The binder covers a patch of the nicotinamide-nucleotide amidohydrolase PncC, from Actinomycetes, made up of an exposed β-strand, the loop leading into it and the neighbouring C-terminal helix.

Target sequence: MSDASALLDLLRERGWTVAVAESLTGGQVASALVDVPGASAVMRGGVVAYATDVKRDVLGVDAALLAAEGAVHPEVARQMAAGVAALLGADVGIATTGVAGPDPQDGKDVGTVCIAVRTPVGEVVQTFHIDGDRAAIRSATTARALSETLLAL

Starting design, a 93-residue minibinder: KKKKKIKMSVKPVKKKNKKWFVFQLSSPDEWNESSVTLDPGDDDIEEQFLKLARKQIKAFLKENGDDDDDDIEEAVEEMMKIVEKALEEFLDQ

A model of the two together, with the target as the first chain:
């Protein structure tokens, strides 16, 4: 059983819905969830908030925070997860932001990733480093977002 | 057996004009950090939060510690005592 399938089963068991906010992963987390038959019972949708102003204007991420810290920061991820859950009326929000490369961004090294999961119980926010090229960083972040959401439930 | 060097800090945080309970885990050598926040609500959410906290602490120690599984369980219990005491104090405010 894939992490995506296990995640959707657990969400159905809890009676919770999920929304995703993605930056560096570009829709891969949402795609992994939708690949599972029956996802429509719990999957509300998602926002690919790739540009910094989209994070502010669509997801409500604080403008001063973005100006001070850039788009790759744990608090930005937290606000993205909370914002997408509120926007789409979901119980659970999942957010990804980070530096896929090949160049550093906003003073953050390639491979710097923040993942946030918001649930009715609380929020879990993680920052870590992933080695690899752009494709590997995006793919590993997608897998990590799913496994971290499972752990947060 | 060596002790782990994982750091935990526990503090209330003010967001949107209310206080939240937060604890943070940090690795000493990889710049890996995890923060876990209770979204304040009804009293029965406390038990669910403590289950979440235990899972998060255990997973973080397994990923970022040098210890074997036996030492991890001991460290989890020590850290959970800190979280439980701090959460009780936070909720009594």

The binder's third strand pairs with the target's through backbone hydrogen bonds at Glu123, Val125 and Thr127, while its first helix lies over the target's Val121, Val124, Leu151 and Ala152. All structures and binding effects described here come from computational prediction, not laboratory measurement. Each mutant is built on the incumbent, the best design so far. Mutations always refer to the binder.

E33D shortens a strand residue whose backbone hydrogen-bonds to the target's Thr127. The short version for E33D: worse predicted binding. Asp33 keeps that bond, so the contacts do not explain the loss, though aspartate's low preference for β-strands may contribute.

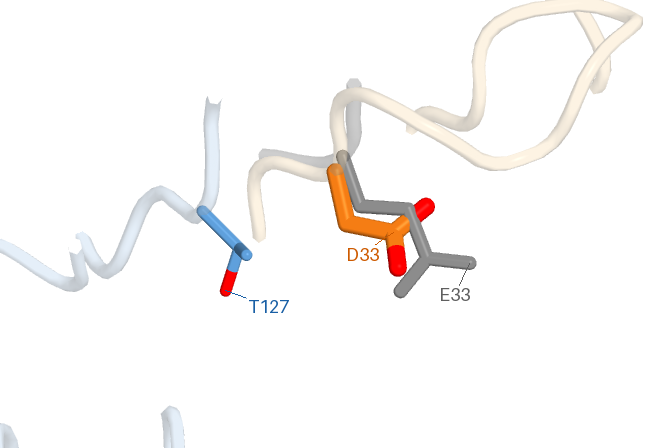
E33D beside Thr127, with the old side chain gray, the new one orange and the target's residues blue. Throughout, dashed lines are the polar contacts of just the one model drawn; only those that persist from model to model count as bonds in the text.

S34N+D39L+L52H+K55Y alters the binder's strand, loop and helix. Ser34 rests on the target's Gln126, Asp39 forms a salt bridge with Arg118, Leu52 covers Val124 and Ala152, and Lys55 hydrogen-bonds to the Leu151 backbone. Versus the incumbent, this mutant is predicted to bind far worse. No reliable complex emerges. A polar histidine on a hydrophobic patch and a forfeited salt bridge are plausible causes, but cannot be separated from the other changes.

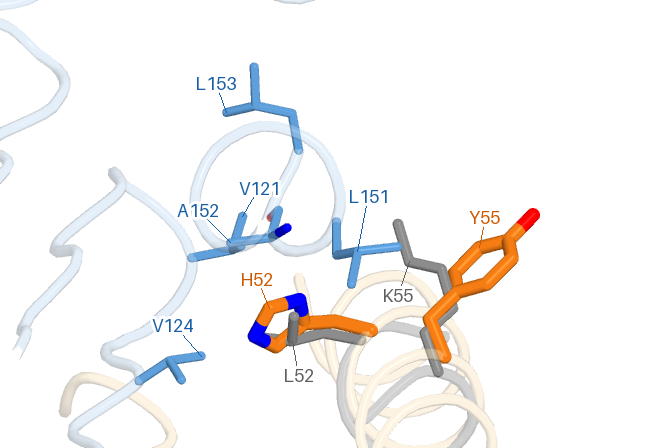
L52H and K55Y with the target's Val121, Val124, Leu151, Ala152 and Leu153.

K15W+S35V+L38V+A59L replaces Lys15, which sits near the target's like-charged Arg78; Ser35, backbone-paired with Val125; Leu38, which grazes Val121; and Ala59, which lies against Leu151. Given these mutations, the binder is expected to bind far worse. Its placement becomes uncertain. Any relief of charge repulsion is apparently outweighed, perhaps by added bulk.

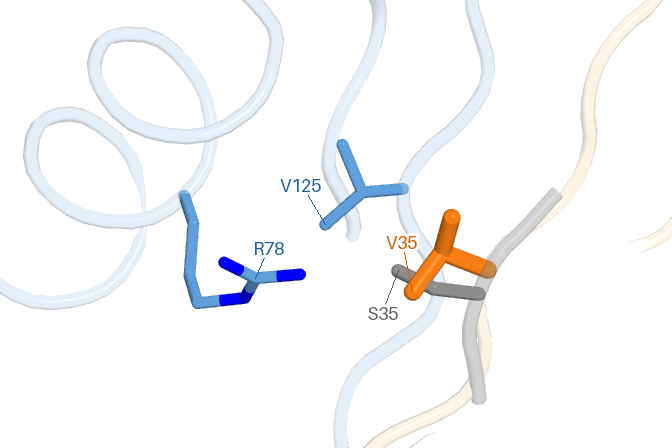
S35V with the target's Arg78 and Val125.

N32D+V36I+D39E+K55E changes Asn32, which contacts the target's Phe128, and Val36, which contacts Val124, along with the residues bonded to Arg118 and the Leu151 backbone. For predicted binding, the combination is very harmful. It yields no dependable binding geometry. Glutamate cannot donate lysine's side-chain hydrogen bond, which may be part of the cost.

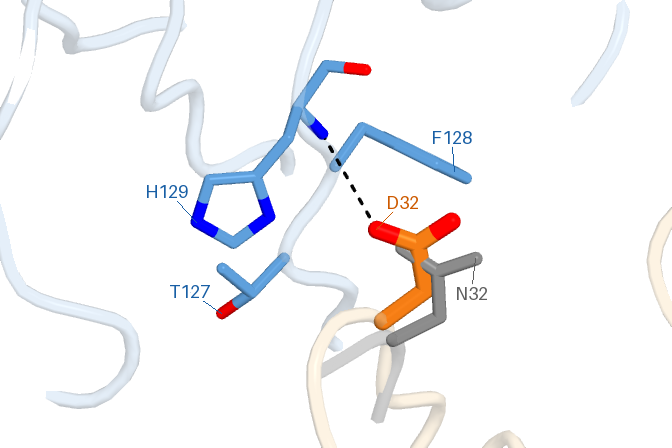
N32D with the target's Thr127, Phe128 and His129.

A59F alone enlarges the small helix residue facing the target's Leu151. In short, modelled binding is far worse. The prediction cannot settle on a docked arrangement. The two helices probably approach too closely here to admit a ring, and crowding could also have affected the earlier mutant containing A59L.

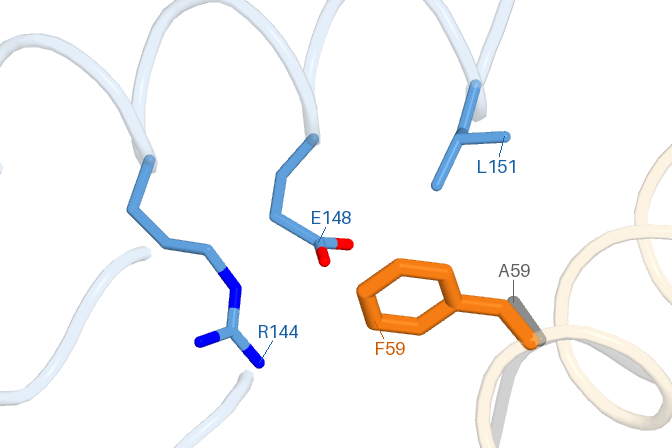
A59F with the target's Arg144, Glu148 and Leu151.

N32Y puts an aromatic ring on the strand where Asn32 meets the target's Phe128. Compared with the incumbent, it is predicted to bind worse. The binder shifts, and Tyr32 lands on Val124 and Gln126. Ser34 and Val36 lose their contacts with those residues, and the Asp39 salt bridge to Arg118 breaks. The ring seems to gain its place at the expense of its neighbours.

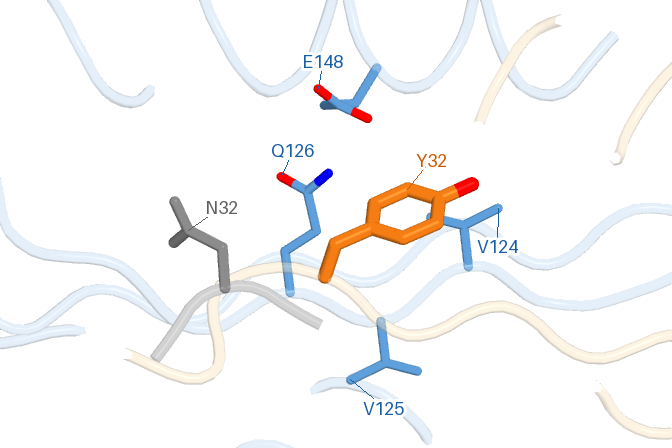
N32Y with the target's Val124, Val125, Gln126 and Glu148.

S34A+L38R+F49Y+E63Q changes Ser34 on the target's Gln126, two residues that brush Val121, and Glu63, which pairs with Arg144 but lies near the like-charged Glu148. With this set, the binder is predicted to bind worse. Gln63 still hydrogen-bonds to Arg144, but Ala34 only skims Glu123 and Val124, and Arg38 and Tyr49 find no lasting partner. The binder's Val36, Asp39 and Gln56 also lose contacts with Val124, Arg118 and Leu151, respectively, suggesting a general loosening.

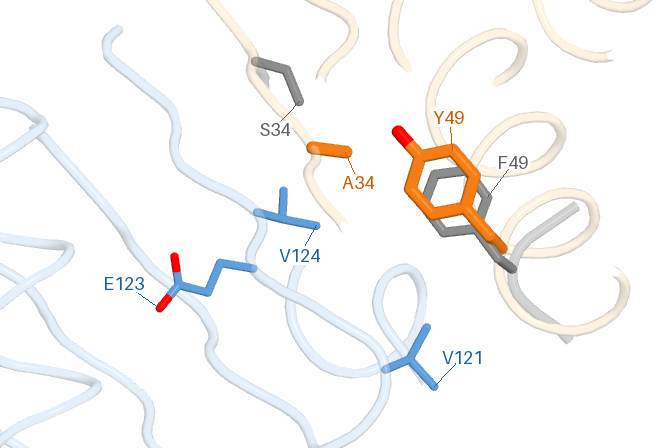
S34A and F49Y with the target's Val121, Glu123 and Val124.

S34V alone gives the strand position facing the target's Gln126 a branched, nonpolar side chain. For modelled binding, it is beneficial. Val34 keeps the same partner, so the gain may come from valine's preference for β-strands and a fuller fit against the glutamine. This mutant becomes the incumbent, and S34V is carried forward.

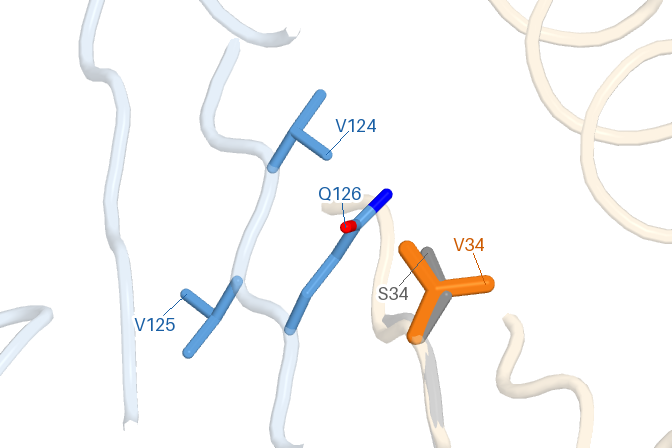
S34V with the target's Val124, Val125 and Gln126.

L52D introduces a charge where the binder's helix covers the target's Val124 and Ala152. The brief verdict is much worse predicted binding. No credible complex is found. Burying a carboxylate against these nonpolar residues would strip away its water without supplying a partner, while also giving up leucine's packing.

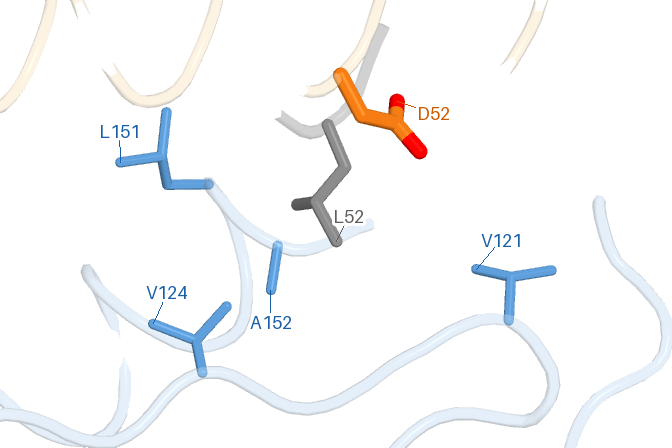
L52D with the target's Val121, Val124, Leu151 and Ala152.

N32Q+V36K+L52P+K55S replaces Asn32 on the target's Phe128, Val36 and Leu52 on Val124, and Lys55, which in the incumbent leans on Leu151 and hydrogen-bonds to the backbones of Leu151 and Leu153. Against the incumbent, it is predicted to bind worse. The binder docks differently, with Gln32 on Val124 and Gln126. Lys36 and Ser55 make only glancing contacts, and Pro52 makes none that persists. Proline may distort the helix, though its effect is not isolated.

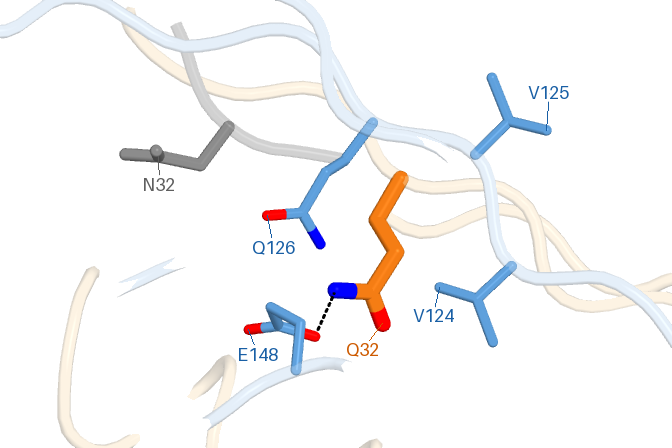
N32Q with the target's Val124, Val125, Gln126 and Glu148.

N32D+F49Y+L52M+K55E revisits the residues touching the target's Phe128, Val121, the Val124–Ala152 patch and the end of its helix. A binder carrying these mutations is predicted to bind worse. Asp32, Tyr49 and Met52 preserve their predecessors' contacts. Glu55, however, loses the backbone hydrogen bonds, and the binder's Gln56 and Ala59 come away from Leu151. This points tentatively to K55E, since the exposed carbonyls at a helix's C-terminal end suit a positive donor better than an acid.

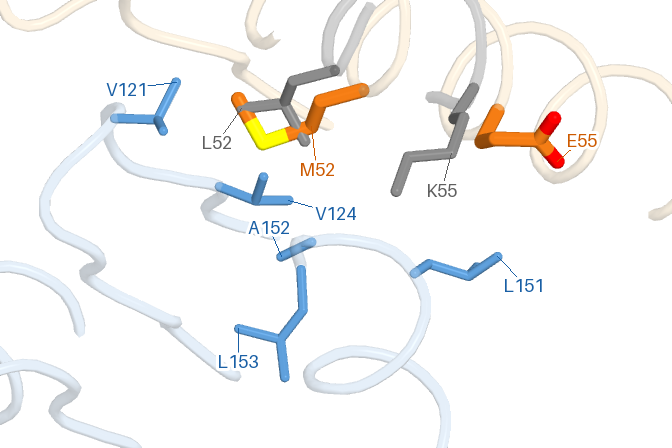
L52M and K55E with the target's Val121, Val124, Leu151, Ala152 and Leu153.

Q56M makes a helix residue lying against the target's Val124 and Leu151 more hydrophobic. The computed effect on binding is harmful. Met56 retains both partners, and the binder's Trp20 gains a contact with Glu123. Along the strand, however, Trp31 leaves His129, Val34 leaves Gln126, and Glu33 loses its backbone bond to Thr127. The cost appears to arise there, away from the mutation.

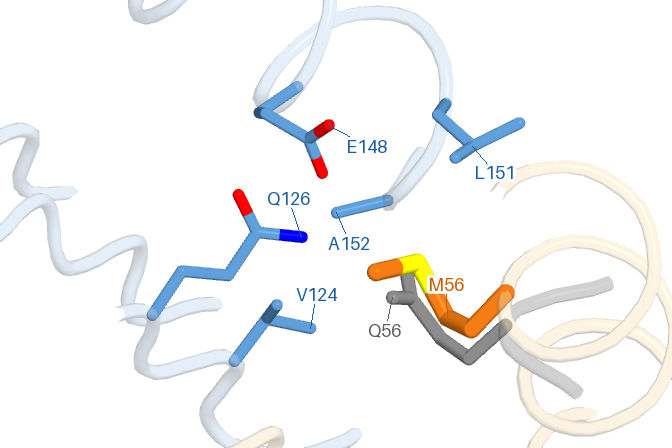
Q56M with the target's Val124, Gln126, Glu148, Leu151 and Ala152.

E33S removes the charge from the residue backbone-paired with the target's Thr127. The short version: little or no change in predicted binding. Ser33 keeps the hydrogen bond, and the incumbent stays. The charge seems dispensable, although the aspartate result shows that the choice of side chain still matters.

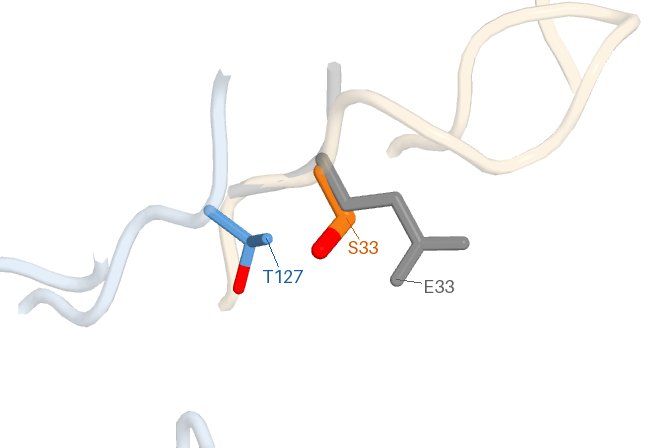
E33S with the target's Thr127.

S27T+V36S+K51E+E77D changes Val36, which sits against the target's Val124, and three residues with no sustained target contact. Versus the incumbent, it is predicted to bind far better. Ser36 hydrogen-bonds to the Val121 backbone, while Thr27, Glu51 and Asp77 still make no steady contact.

The strand pairing slides by two residues, so the binder's Trp31, Glu33 and Ser35 now pair with Thr127, Val125 and Glu123. Trp31 leaves His129 for Pro74, Val125 and Gln126; Asn32 moves from Phe128 to Gln126; and Val34 takes over Val124. The binder's Glu30 gains Phe128 and a salt bridge to Arg144, and Trp20 meets Glu123. Ser36 may favor this register, but no mutant tests it alone. All four mutations pass into the new incumbent.

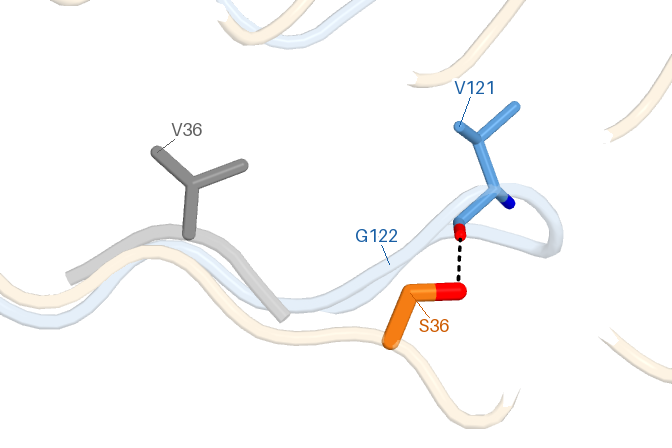
V36S with the target's Val121 and Gly122.

D29N+V34F+Q48S+K55M replaces Asp29, which skims the target's Thr127, Phe128 and His129; Val34 on Val124; Gln48 on Val121; and Lys55, which bonds to the Leu151 backbone but sits near the like-charged Arg14. If the binder is given this set, it is expected to bind far worse. The complex can no longer be placed with confidence. Phe34 may crowd the strand, Ser48 offers less surface and Met55 cannot donate the hydrogen bond, but their shares are unknown.

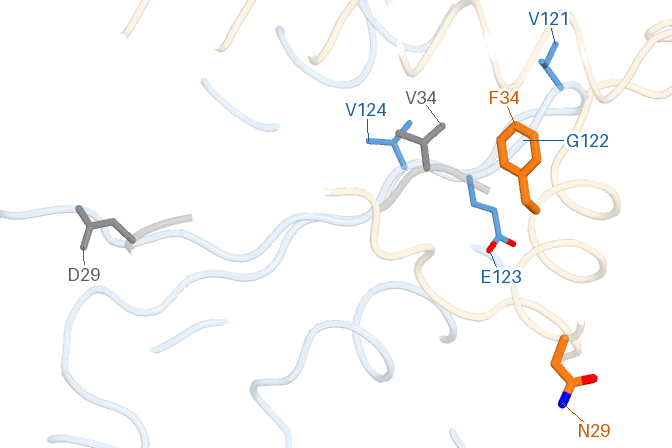
D29N and V34F with the target's Val121, Gly122, Glu123 and Val124.

The best design is therefore S27T+S34V+V36S+K51E+E77D. It has a confidently modelled interface and is predicted to bind far better than the starting design.

Final sequence: KKKKKIKMSVKPVKKKNKKWFVFQLSTPDEWNEVSSTLDPGDDDIEEQFLELARKQIKAFLKENGDDDDDDIEEAVDEMMKIVEKALEEFLDQ

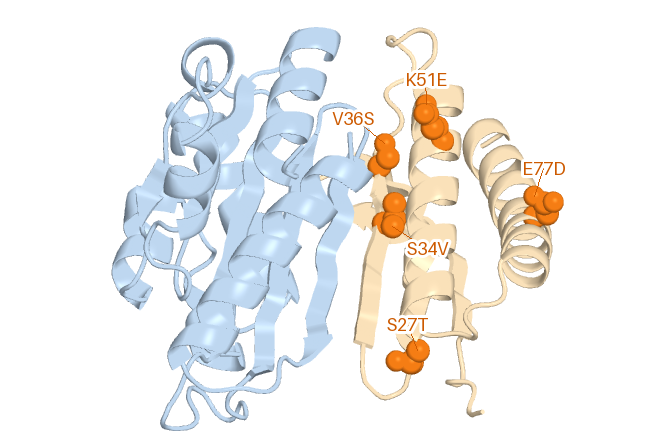
The whole final complex, with the target pale blue, the binder pale orange and the side chains that differ from the start as orange spheres.

On this target, the predictions favor a strand that pairs with Glu123, Val125 and Thr127 through binder positions 35, 33 and 31. Valine suits position 34. The best model also uses tryptophan at 31 against Pro74, serine at 36 to reach the Val121 backbone, and glutamates at 30 and 63 to meet Arg144, although their individual contributions are untested.

On the binder's helix, the predictions favor leucine at 52 over Val124 and Ala152, glutamine at 56, a small alanine at 59 against Leu151, and probably lysine at 55 to cap the target's helix, with Ile45, Gln48 and Phe49 surrounding Val121. They argue most strongly against an acid at 52 and a bulky ring at 59. In the original strand register, they also disfavor tyrosine at 32, aspartate at 33 and methionine at 56.